A glutamate on a surface loop of the Actinomycetes ribonuclease VapC puts a negative charge right beside a patch of leucines. That patch, with the alanine-rich helical surface next to it, is the site for a 90-residue helical minibinder. All the structures here are models, so every effect on binding is a prediction rather than a measurement.

Target: MTILLDTGPLVAALDGDDKDHVRCSELLQTASGPLLVPVTVMVEVCWLIEKYRGALAEAAFLGSIDNGELELIAVEPKDITRITELVRLYKDLPLGAVDASVIAIAERLGLPAVATLDRRHFSVVRPLHVTAFQLLP

Starting binder: MEETFEELFFELFSSKGLRYFSRRAYFKIIFNLPSKPEDVAEYLRELLKILEGQIEILEREGEEDPEKREVARRLRRKYEKLKRYLERLE

In silico complex, binder last:
């Protein structure tokens, strides 16, 4: 099963002191299919991990993309159109641009499964391609 | 001049050899990085176990695959550097 990764599970897996470390690291270790990372998520993970864990952990994360264990997904111009709509539609959540980018890319690629720790946001949002996201872990 | 843990880890991590590891082994290496100097020895003990298991697989497969044989050889050298580093900590 292909899993589209949000920021939360990646940060938790990279930080042994995170309360969700064990379950997020186990999810990623045992996933059988492709693990996809939007470029927006990549940047947010890098910023957070450098801040909380330092450059070695950040380089380890980036190297996982470089070696193909995590697959980088670019943001396309039509994703920006959709992100804009989502941020406006869900301004009262609020839905941030990074979360909106995960949703837009999931819609474009037809992906039903999202790894996130923000279950409230992803349960409230109504994606266009499926009735509801399958949320992991 | 003596290499730091971070320099040795980065040498291992920059290696193309990690691409041959199982997903579970790879992520165990990446997701359990030590945050404090006092945690490095325990991390290295686990890292060396993971490396030994994965390198042994590559050595067996390398009996009929020269590319895997060379990868295993290079990883074994990095394994020995990390082992010597751990011995100096203990």
């Amino acid at each position: 099963m292909t899993i589209l990764l949000d920021t939360g599970p990646l940060v938790a897996a990279l930080d042994g002191d995170d309360k969700d470390h064990v379950r997020c690291s186990e999810l990623l270790q045992t996933a059988s299919g492709p693990l996809l990372v939007p470029v927006t998520v990549m940047v947010e993970v890098c910023w957070l991990i450098e801040k909380y864990r330092g450059a070695l952990a950040e380089a380890a994360f980036l190297g996982s993309i470089d070696n193909g264990e995590l697959e980088l997904i670019a943001v396309e111009p039509k994703d920006i159109t959709r992100i804009t709509e989502l941020v406006r539609l869900y301004k009262d959540l609020p839905l941030g641009a990074v979360d909106a980018s995960v949703i837009a890319i999931a819609e474009r690629l037809g992906l039903p499964a999202v790894a996130t720790l923000d279950r409230r946001h992803f349960s409230v949002v109504r994606p266009l391609h499926v009735t509801a996201f399958q949320l992991l872990p | 001049m003596e290499e730091t843990f971070e320099e040795l880890f980065f040498e291992l991590f920059s290696s193309k050899g990690l691409r041959y590891f199982s997903r579970r082994a790879y992520f165990k290496i990446i997701f359990n990085l030590p945050s404090k100097p006092e945690d490095v020895a325990e991390y290295l003990r686990e890292l060396l176990k993971i490396l030994e298991g994965q390198i042994e697989i590559l050595e067996r497969e390398g009996e009929e695959d020269p590319e895997k044989r060379e990868v295993a050889r290079r990883l074994r050298r990095k394994y020995e550097k990390l082992k010597r580093y751990l011995e100096r900590l203990e």

The glutamate is the target's Glu69, and the binder's Arg23, Tyr26 and Phe27, all on its third helix, gather around it. The binder's first helix and the loop following the third lie against the target helix carrying Leu56 and Ala60. Each variant is built on the current lead, initially this starting design, and compared with it.

## Variant 1: R19I and Y26I

The predicted effect of R19I with Y26I is negative. On the binder's second helix, Arg19 rests against the target's Asn67, whereas isoleucine finds no lasting partner. Binder Tyr26 hydrogen-bonds to the target's Ser64 and Asn67 and lies against both and Glu69; Ile26 keeps only Glu69. The shorter side chains probably leave this edge uncovered, though either could be responsible.

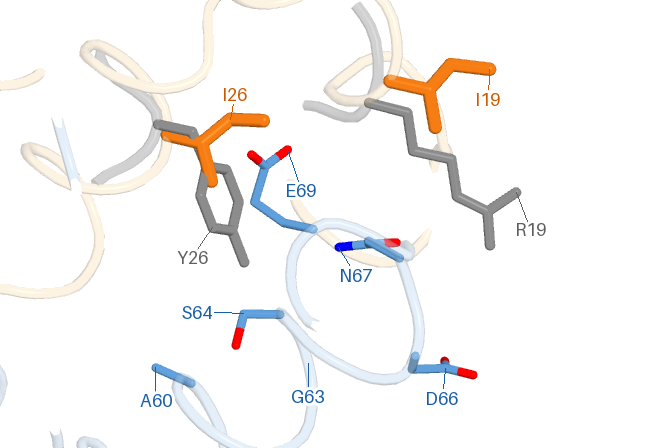
Y26I and R19I near the target's Ser64, Asn67 and Glu69, with old side chains gray, new ones orange and target residues blue. Here and below, any dashes link polar atoms that lie close in one sampled model; a bond that most other predictions lack is treated as absent in the text.

## Variant 2: E6D

E6D is predicted to be neutral. Glu6, on the binder's first helix, only grazes the target's Leu56, and aspartate settles against it. An acidic group presumably gains little from meeting a leucine, and the lead stays as it is.

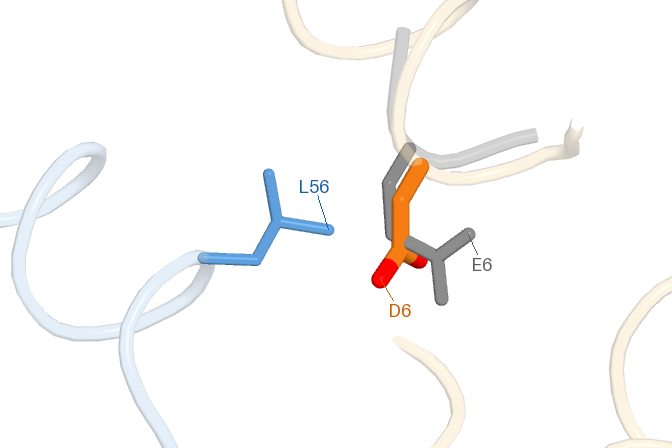
E6D beside the target's Leu56.

## Variant 3: F31V and S35L

Together, F31V and S35L have a negative predicted effect. Binder Phe31, at the end of the third helix, covers the target's Ala13, Leu14, Ser25 and Leu28. Valine loses the leucines, although its backbone hydrogen-bonds to the target's His21. In the binder's loop, Leu35 presses on the target's Gly16, Asp17 and Arg53, where serine hardly made contact. Lost packing could explain the result, as could a greasy side chain among charges.

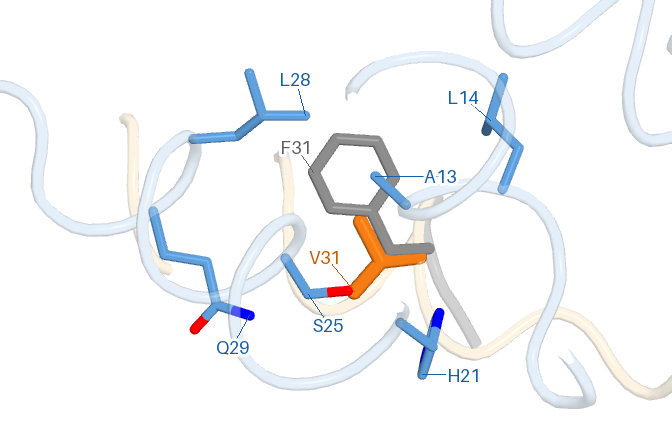
F31V with the target's Ala13, Leu14, His21, Ser25 and Leu28.

## Variant 4: I30R

For I30R the predicted effect is negative. Ile30, on the binder's third helix, sits on the target's Ala60, while arginine merely brushes Ala60 and Ser64. An alanine methyl offers nothing to a charged group, so this spot appears to prefer a compact hydrophobe.

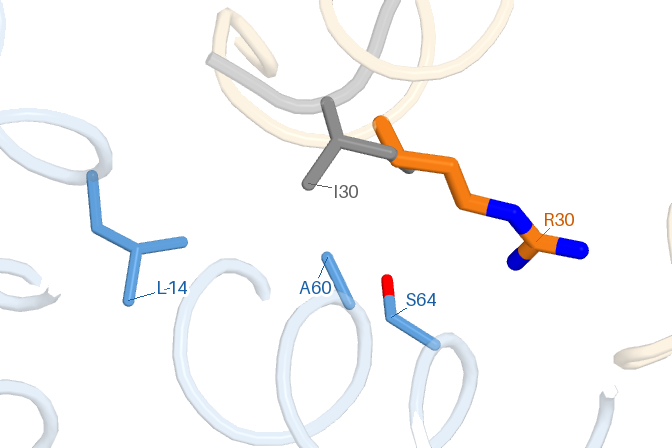
I30R near the target's Leu14, Ala60 and Ser64.

## Variant 5: R24Q and P34V

The predicted effect of R24Q plus P34V is strongly negative. Binder Arg24 forms a salt bridge with the target's Glu26 and a hydrogen bond to Gln29; glutamine only leans on Gln29. In the binder's loop, Pro34 skims the target's Arg53, whereas valine meets Leu56, and the neighbouring binder Leu33 loses its hold on the target's Leu56 and Ala57. Both the missing charge pair and a loop deprived of proline's rigidity are plausible causes.

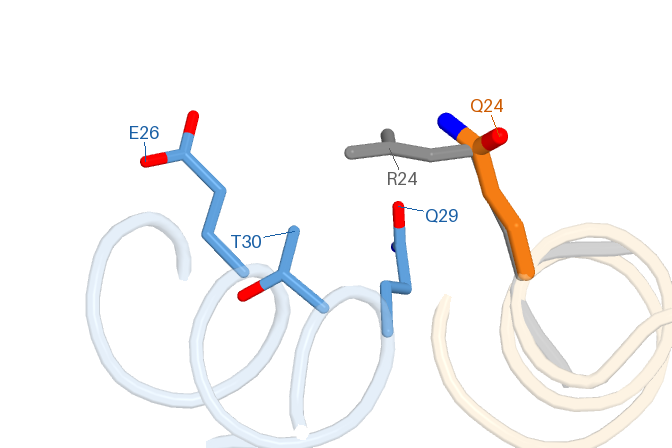
R24Q beside the target's Glu26, Gln29 and Thr30.

## Variant 6: R24E and F27N

Combining R24E and F27N gives a strongly negative predicted effect. The complex cannot be modelled with confidence, so only the old contacts can guide us. Binder Arg24 pairs with the target's Glu26, which a glutamate would be expected to repel. Binder Phe27 fills the patch formed by the target's Leu28, Gln29, Leu35 and Glu69, a poor setting for a small polar amide. The two costs cannot be separated.

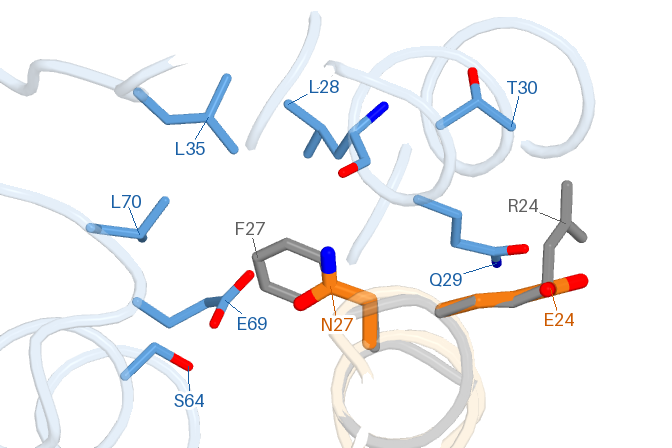
F27N and R24E with the target's Leu28, Gln29, Leu35, Glu69 and Leu70.

## Variant 7: F10Y and F31T

With F10Y and F31T, the predicted effect is positive. Binder Thr31 gives up most of the phenylalanine's packing but keeps the target's Ala13 and hydrogen-bonds to Ser25. Threonine is about the size of the valine tried earlier, so its hydroxyl may suit this partly polar spot. On the first helix, Phe10 just reaches the target's Ala59, and Tyr10 has no steady partner in this model.

Elsewhere, the binder's Arg24 and Lys28 settle against the target's Gln29, and binder Ser35 hydrogen-bonds to the target's Arg53. Neither replacement can take sole credit, and both carry forward in the new lead.

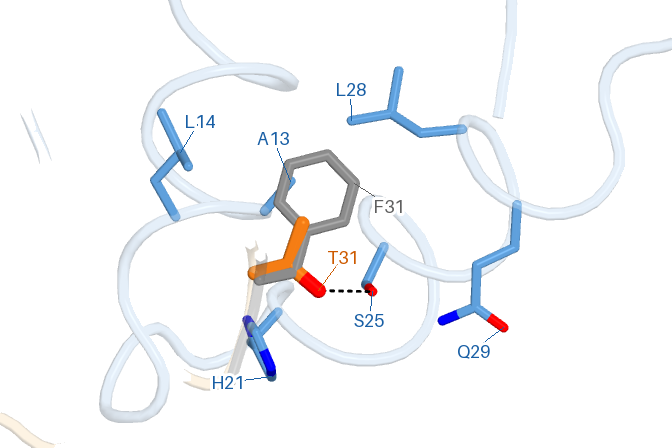
F31T among the target's Ala13, Leu14, His21, Ser25 and Leu28.

## Variant 8: Y26F

Y26F has a neutral predicted effect. Without its hydroxyl, the binder's ring loses its hydrogen bonds to the target's Ser64 and Asn67, yet lies against both and Glu69. The ring seems to matter more than those bonds. The lead retains tyrosine.

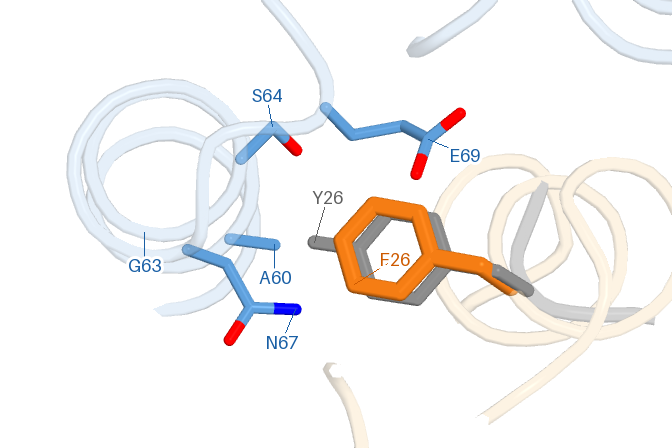
Y26F next to the target's Ser64, Asn67 and Glu69.

## Variant 9: S35K

The prediction for S35K is essentially no change. Binder Ser35 hydrogen-bonds to the target's Arg53; lysine instead runs alongside that arginine and forms a salt bridge with Asp17. A charge pair on a loop may barely repay the water and flexibility it costs, and serine stays.

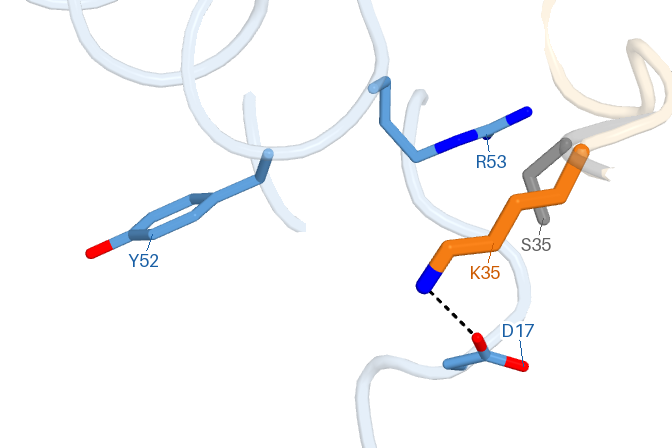
S35K near the target's Asp17, Tyr52 and Arg53.

## Variant 10: N32D and L75I

N32D and L75I together are neutral in the prediction. Asn32, in the binder's loop, hydrogen-bonds to the target's His21, which aspartate scarcely touches. Position 75, on the binder's fifth helix, has no stable target contact with either side chain. The histidine bond looks dispensable, and neither replacement is kept.

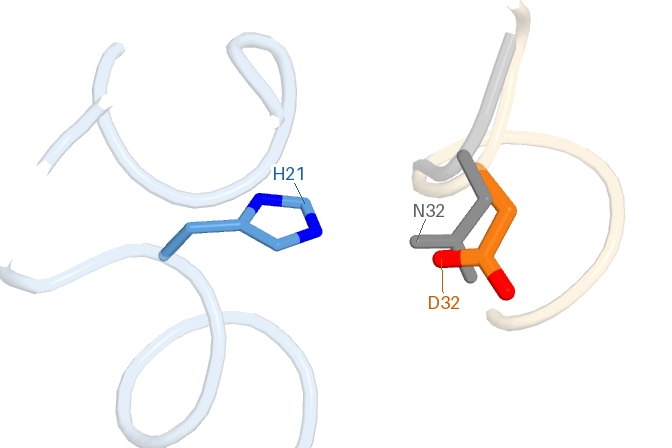
N32D beside the target's His21.

## Variant 11: F9Y and F27L

For F9Y with F27L, the predicted effect is strongly negative. No reliable bound arrangement emerges. In the lead, binder Phe9 rests on the target's Leu56, where an added hydroxyl may be unwelcome, and leucine may underfill the patch that binder Phe27 occupies by the target's Leu28 and Leu35. Both variants that replace Phe27 lose a convincing complex, which suggests the ring matters, although each carries a second change.

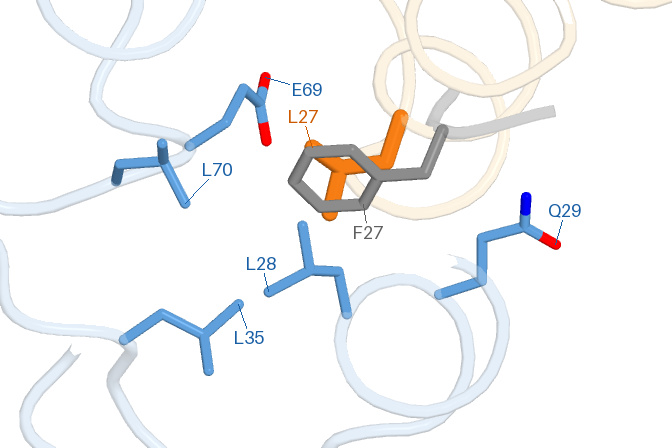
F27L with the target's Leu28, Gln29, Leu35, Glu69 and Leu70.

## Variant 12: F5E

F5E comes out with a neutral predicted effect. Phe5, early in the binder's first helix, only skims the target's Leu56, and glutamate makes no persistent contact. The position is probably too peripheral for even this sharp change of chemistry to register. The lead is unchanged.

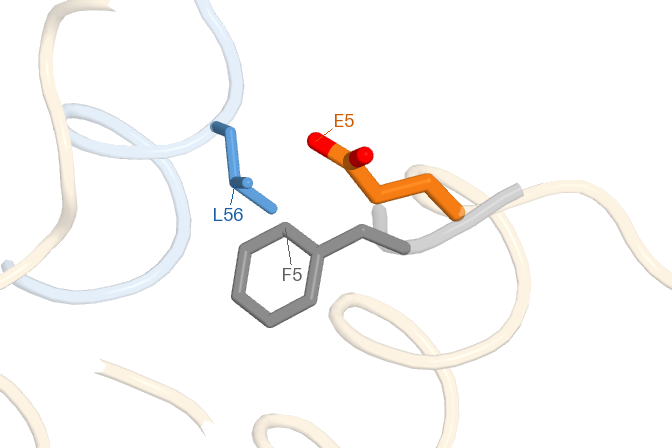
F5E near the target's Leu56.

## Variant 13: F13L

The predicted effect of F13L is positive. Phe13, on the binder's first helix, lies over the target's Ala60 and Gly63, while leucine covers Ala59 and Ala60. Binder Tyr10 now rests on the target's Leu56 and Ala59, and binder Arg23 packs against Glu69 again. Alanines and glycine make a flat surface, and the smaller side chain may let the helices sit together more comfortably. This variant becomes the current lead.

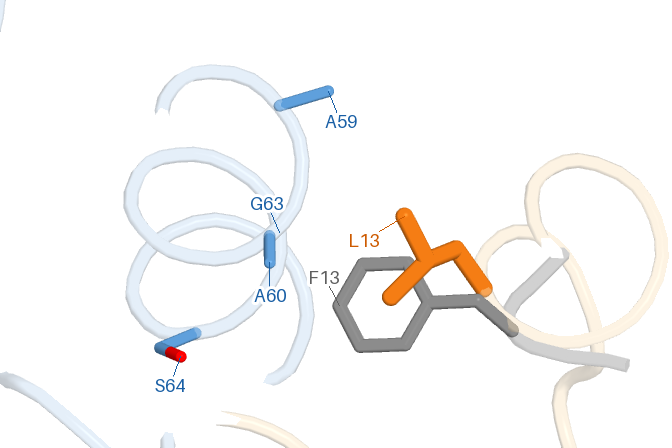
F13L against the target's Ala59, Ala60, Gly63 and Ser64.

## Variant 14: Y26F

On the new lead, Y26F is again predicted to be neutral. Binder Tyr26 here hydrogen-bonds to the target's Ser64, including its backbone; phenylalanine gives that up but covers Ser64, Asn67 and Glu69. The hydroxyl thus appears optional in both backgrounds, and the lead keeps it.

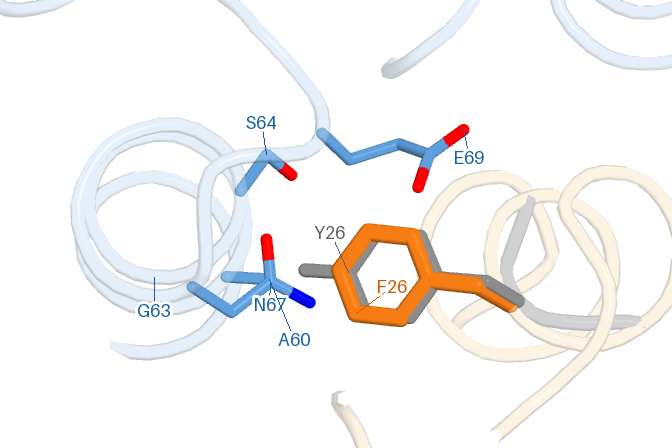
Y26F with the target's Ala60, Ser64, Asn67 and Glu69.

## Variant 15: S14A

S14A makes no appreciable predicted difference. Neither side chain at this position on the binder's first helix has a lasting target contact. Alanine generally favors helices, but no benefit shows here, and serine remains.

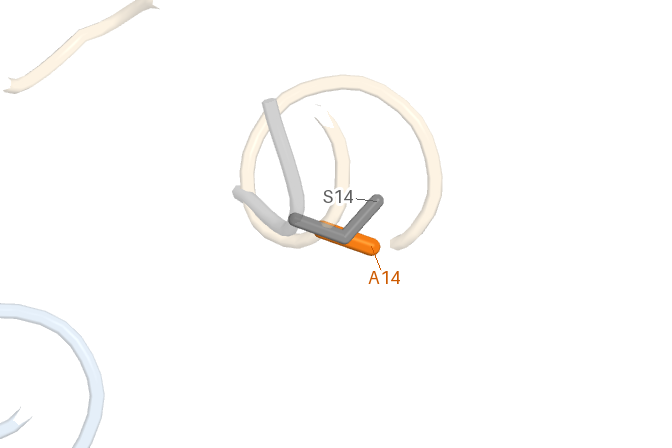
S14A, with no target residue close enough to be drawn.

## Variant 16: R23A

R23A has a strongly negative predicted effect. Binder Arg23 forms a salt bridge with the target's Glu69, hydrogen-bonds to the backbone of Ala31 and Gly33, and lies along Gln29, Leu35 and Glu69. Alanine retains only a glancing contact with Glu69. As a lone replacement, this is good evidence for an anchor, probably because arginine supplies reach, charge and hydrogen-bond donors at once.

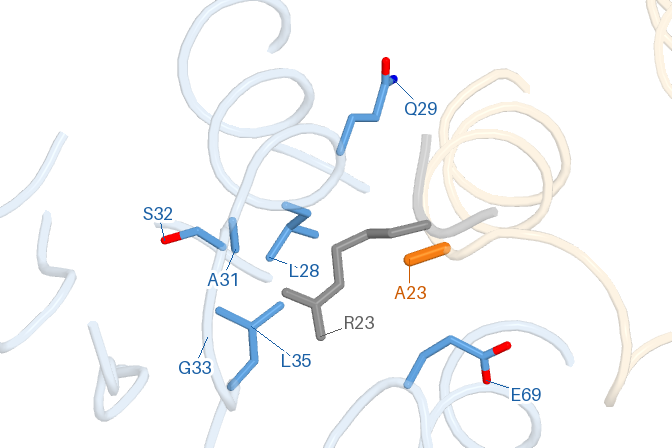
R23A with the target's Gln29, Ala31, Gly33, Leu35 and Glu69.

## Variant 17: L13F and Y26W

The predicted effect is negative for L13F with Y26W. Binder Phe13 adds the target's Gly63 to the alanines that leucine covers. Binder Trp26 keeps a hydrogen bond to the target's Ser64 and spreads beyond the tyrosine's footprint onto Gly63 and Asn67. More contact does not help, perhaps because the rings crowd each other. Undoing F13L could itself explain the loss, so tryptophan's share is uncertain.

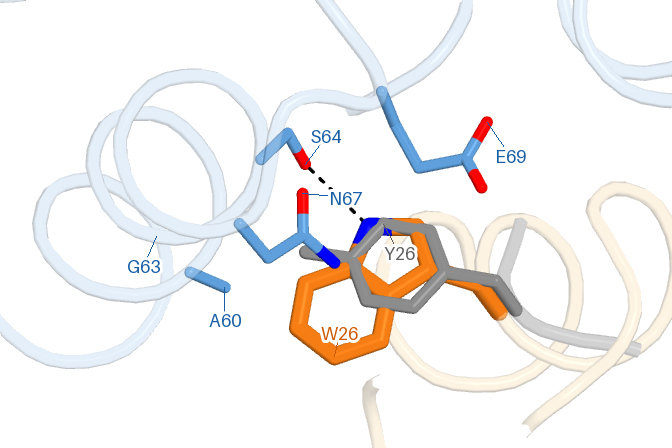
Y26W beside the target's Gly63, Ser64, Asn67 and Glu69.

## Variant 18: L33F

For L33F, the predicted effect is negative. The binder's Leu33 sits on the target's Leu56 and Ala57, but phenylalanine holds only Leu56. The binder's Tyr10 and Leu13 also lose the target's Ala59, suggesting that the bulkier ring disturbs the seating of the first helix.

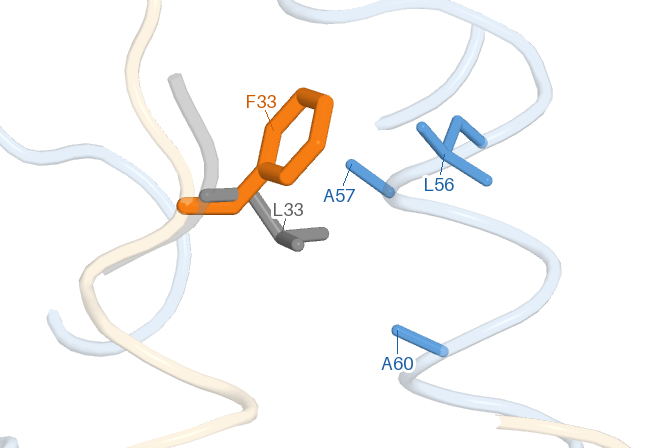
L33F against the target's Leu56, Ala57 and Ala60.

## Variant 19: T31M and S35I

T31M paired with S35I yields a negative predicted effect. Binder Met31 packs against the target's Ala13, Ser25 and Leu28 but loses threonine's hydrogen bond to Ser25. That bond also vanishes in some neutral variants, so it is unlikely to be the whole explanation. Binder Ile35 presses on the target's Arg53, which serine only brushes in this lead, again putting a hydrophobe beside a charge. Either replacement may contribute.

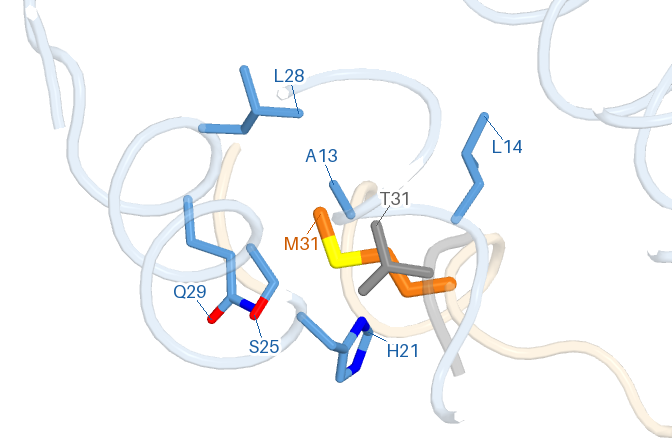
T31M with the target's Ala13, Leu14, Ser25 and Leu28.

## What the target wants

The best design is variant 13, carrying F10Y, F13L and F31T. It is predicted to improve on the start, and its interface is modelled with confidence.

Final binder: MEETFEELFYELLSSKGLRYFSRRAYFKIITNLPSKPEDVAEYLRELLKILEGQIEILEREGEEDPEKREVARRLRRKYEKLKRYLERLE

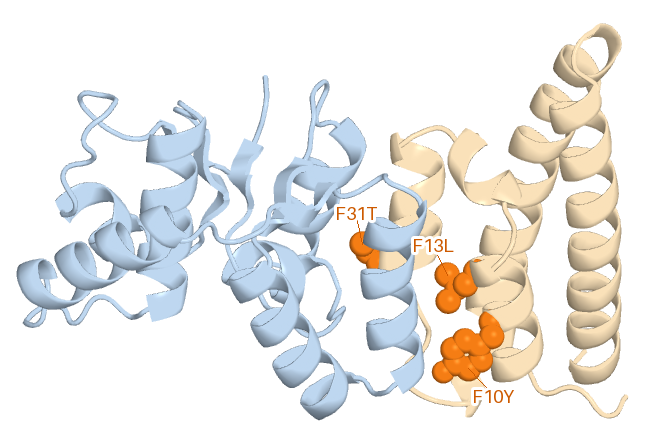
The final complex, with the target pale blue, the binder pale orange and the side chains that differ from the start as orange spheres.

The predictions favor an interface built on the binder's third helix. The clearest requirement is Arg23, reaching the target's Glu69 and the nearby loop backbone. Paired replacements also support keeping binder Phe27 in the target's leucine patch and Arg24 opposite the target's Glu26. Binder position 26 accepts tyrosine or phenylalanine about equally, and threonine at 31 is favored in combination with Tyr10.

Along the target's Leu56 to Ala60 surface, the models prefer moderate aliphatic side chains, namely the binder's Leu13, Ile30 and Leu33, with Phe9 and Pro34 best left in place. They argue against bulky rings at binder positions 13 and 33, arginine at 30 and, more tentatively, hydrophobes at 35. Extra contacts at the rim bring little predicted gain, and a snug fit appears to count for more than side-chain size.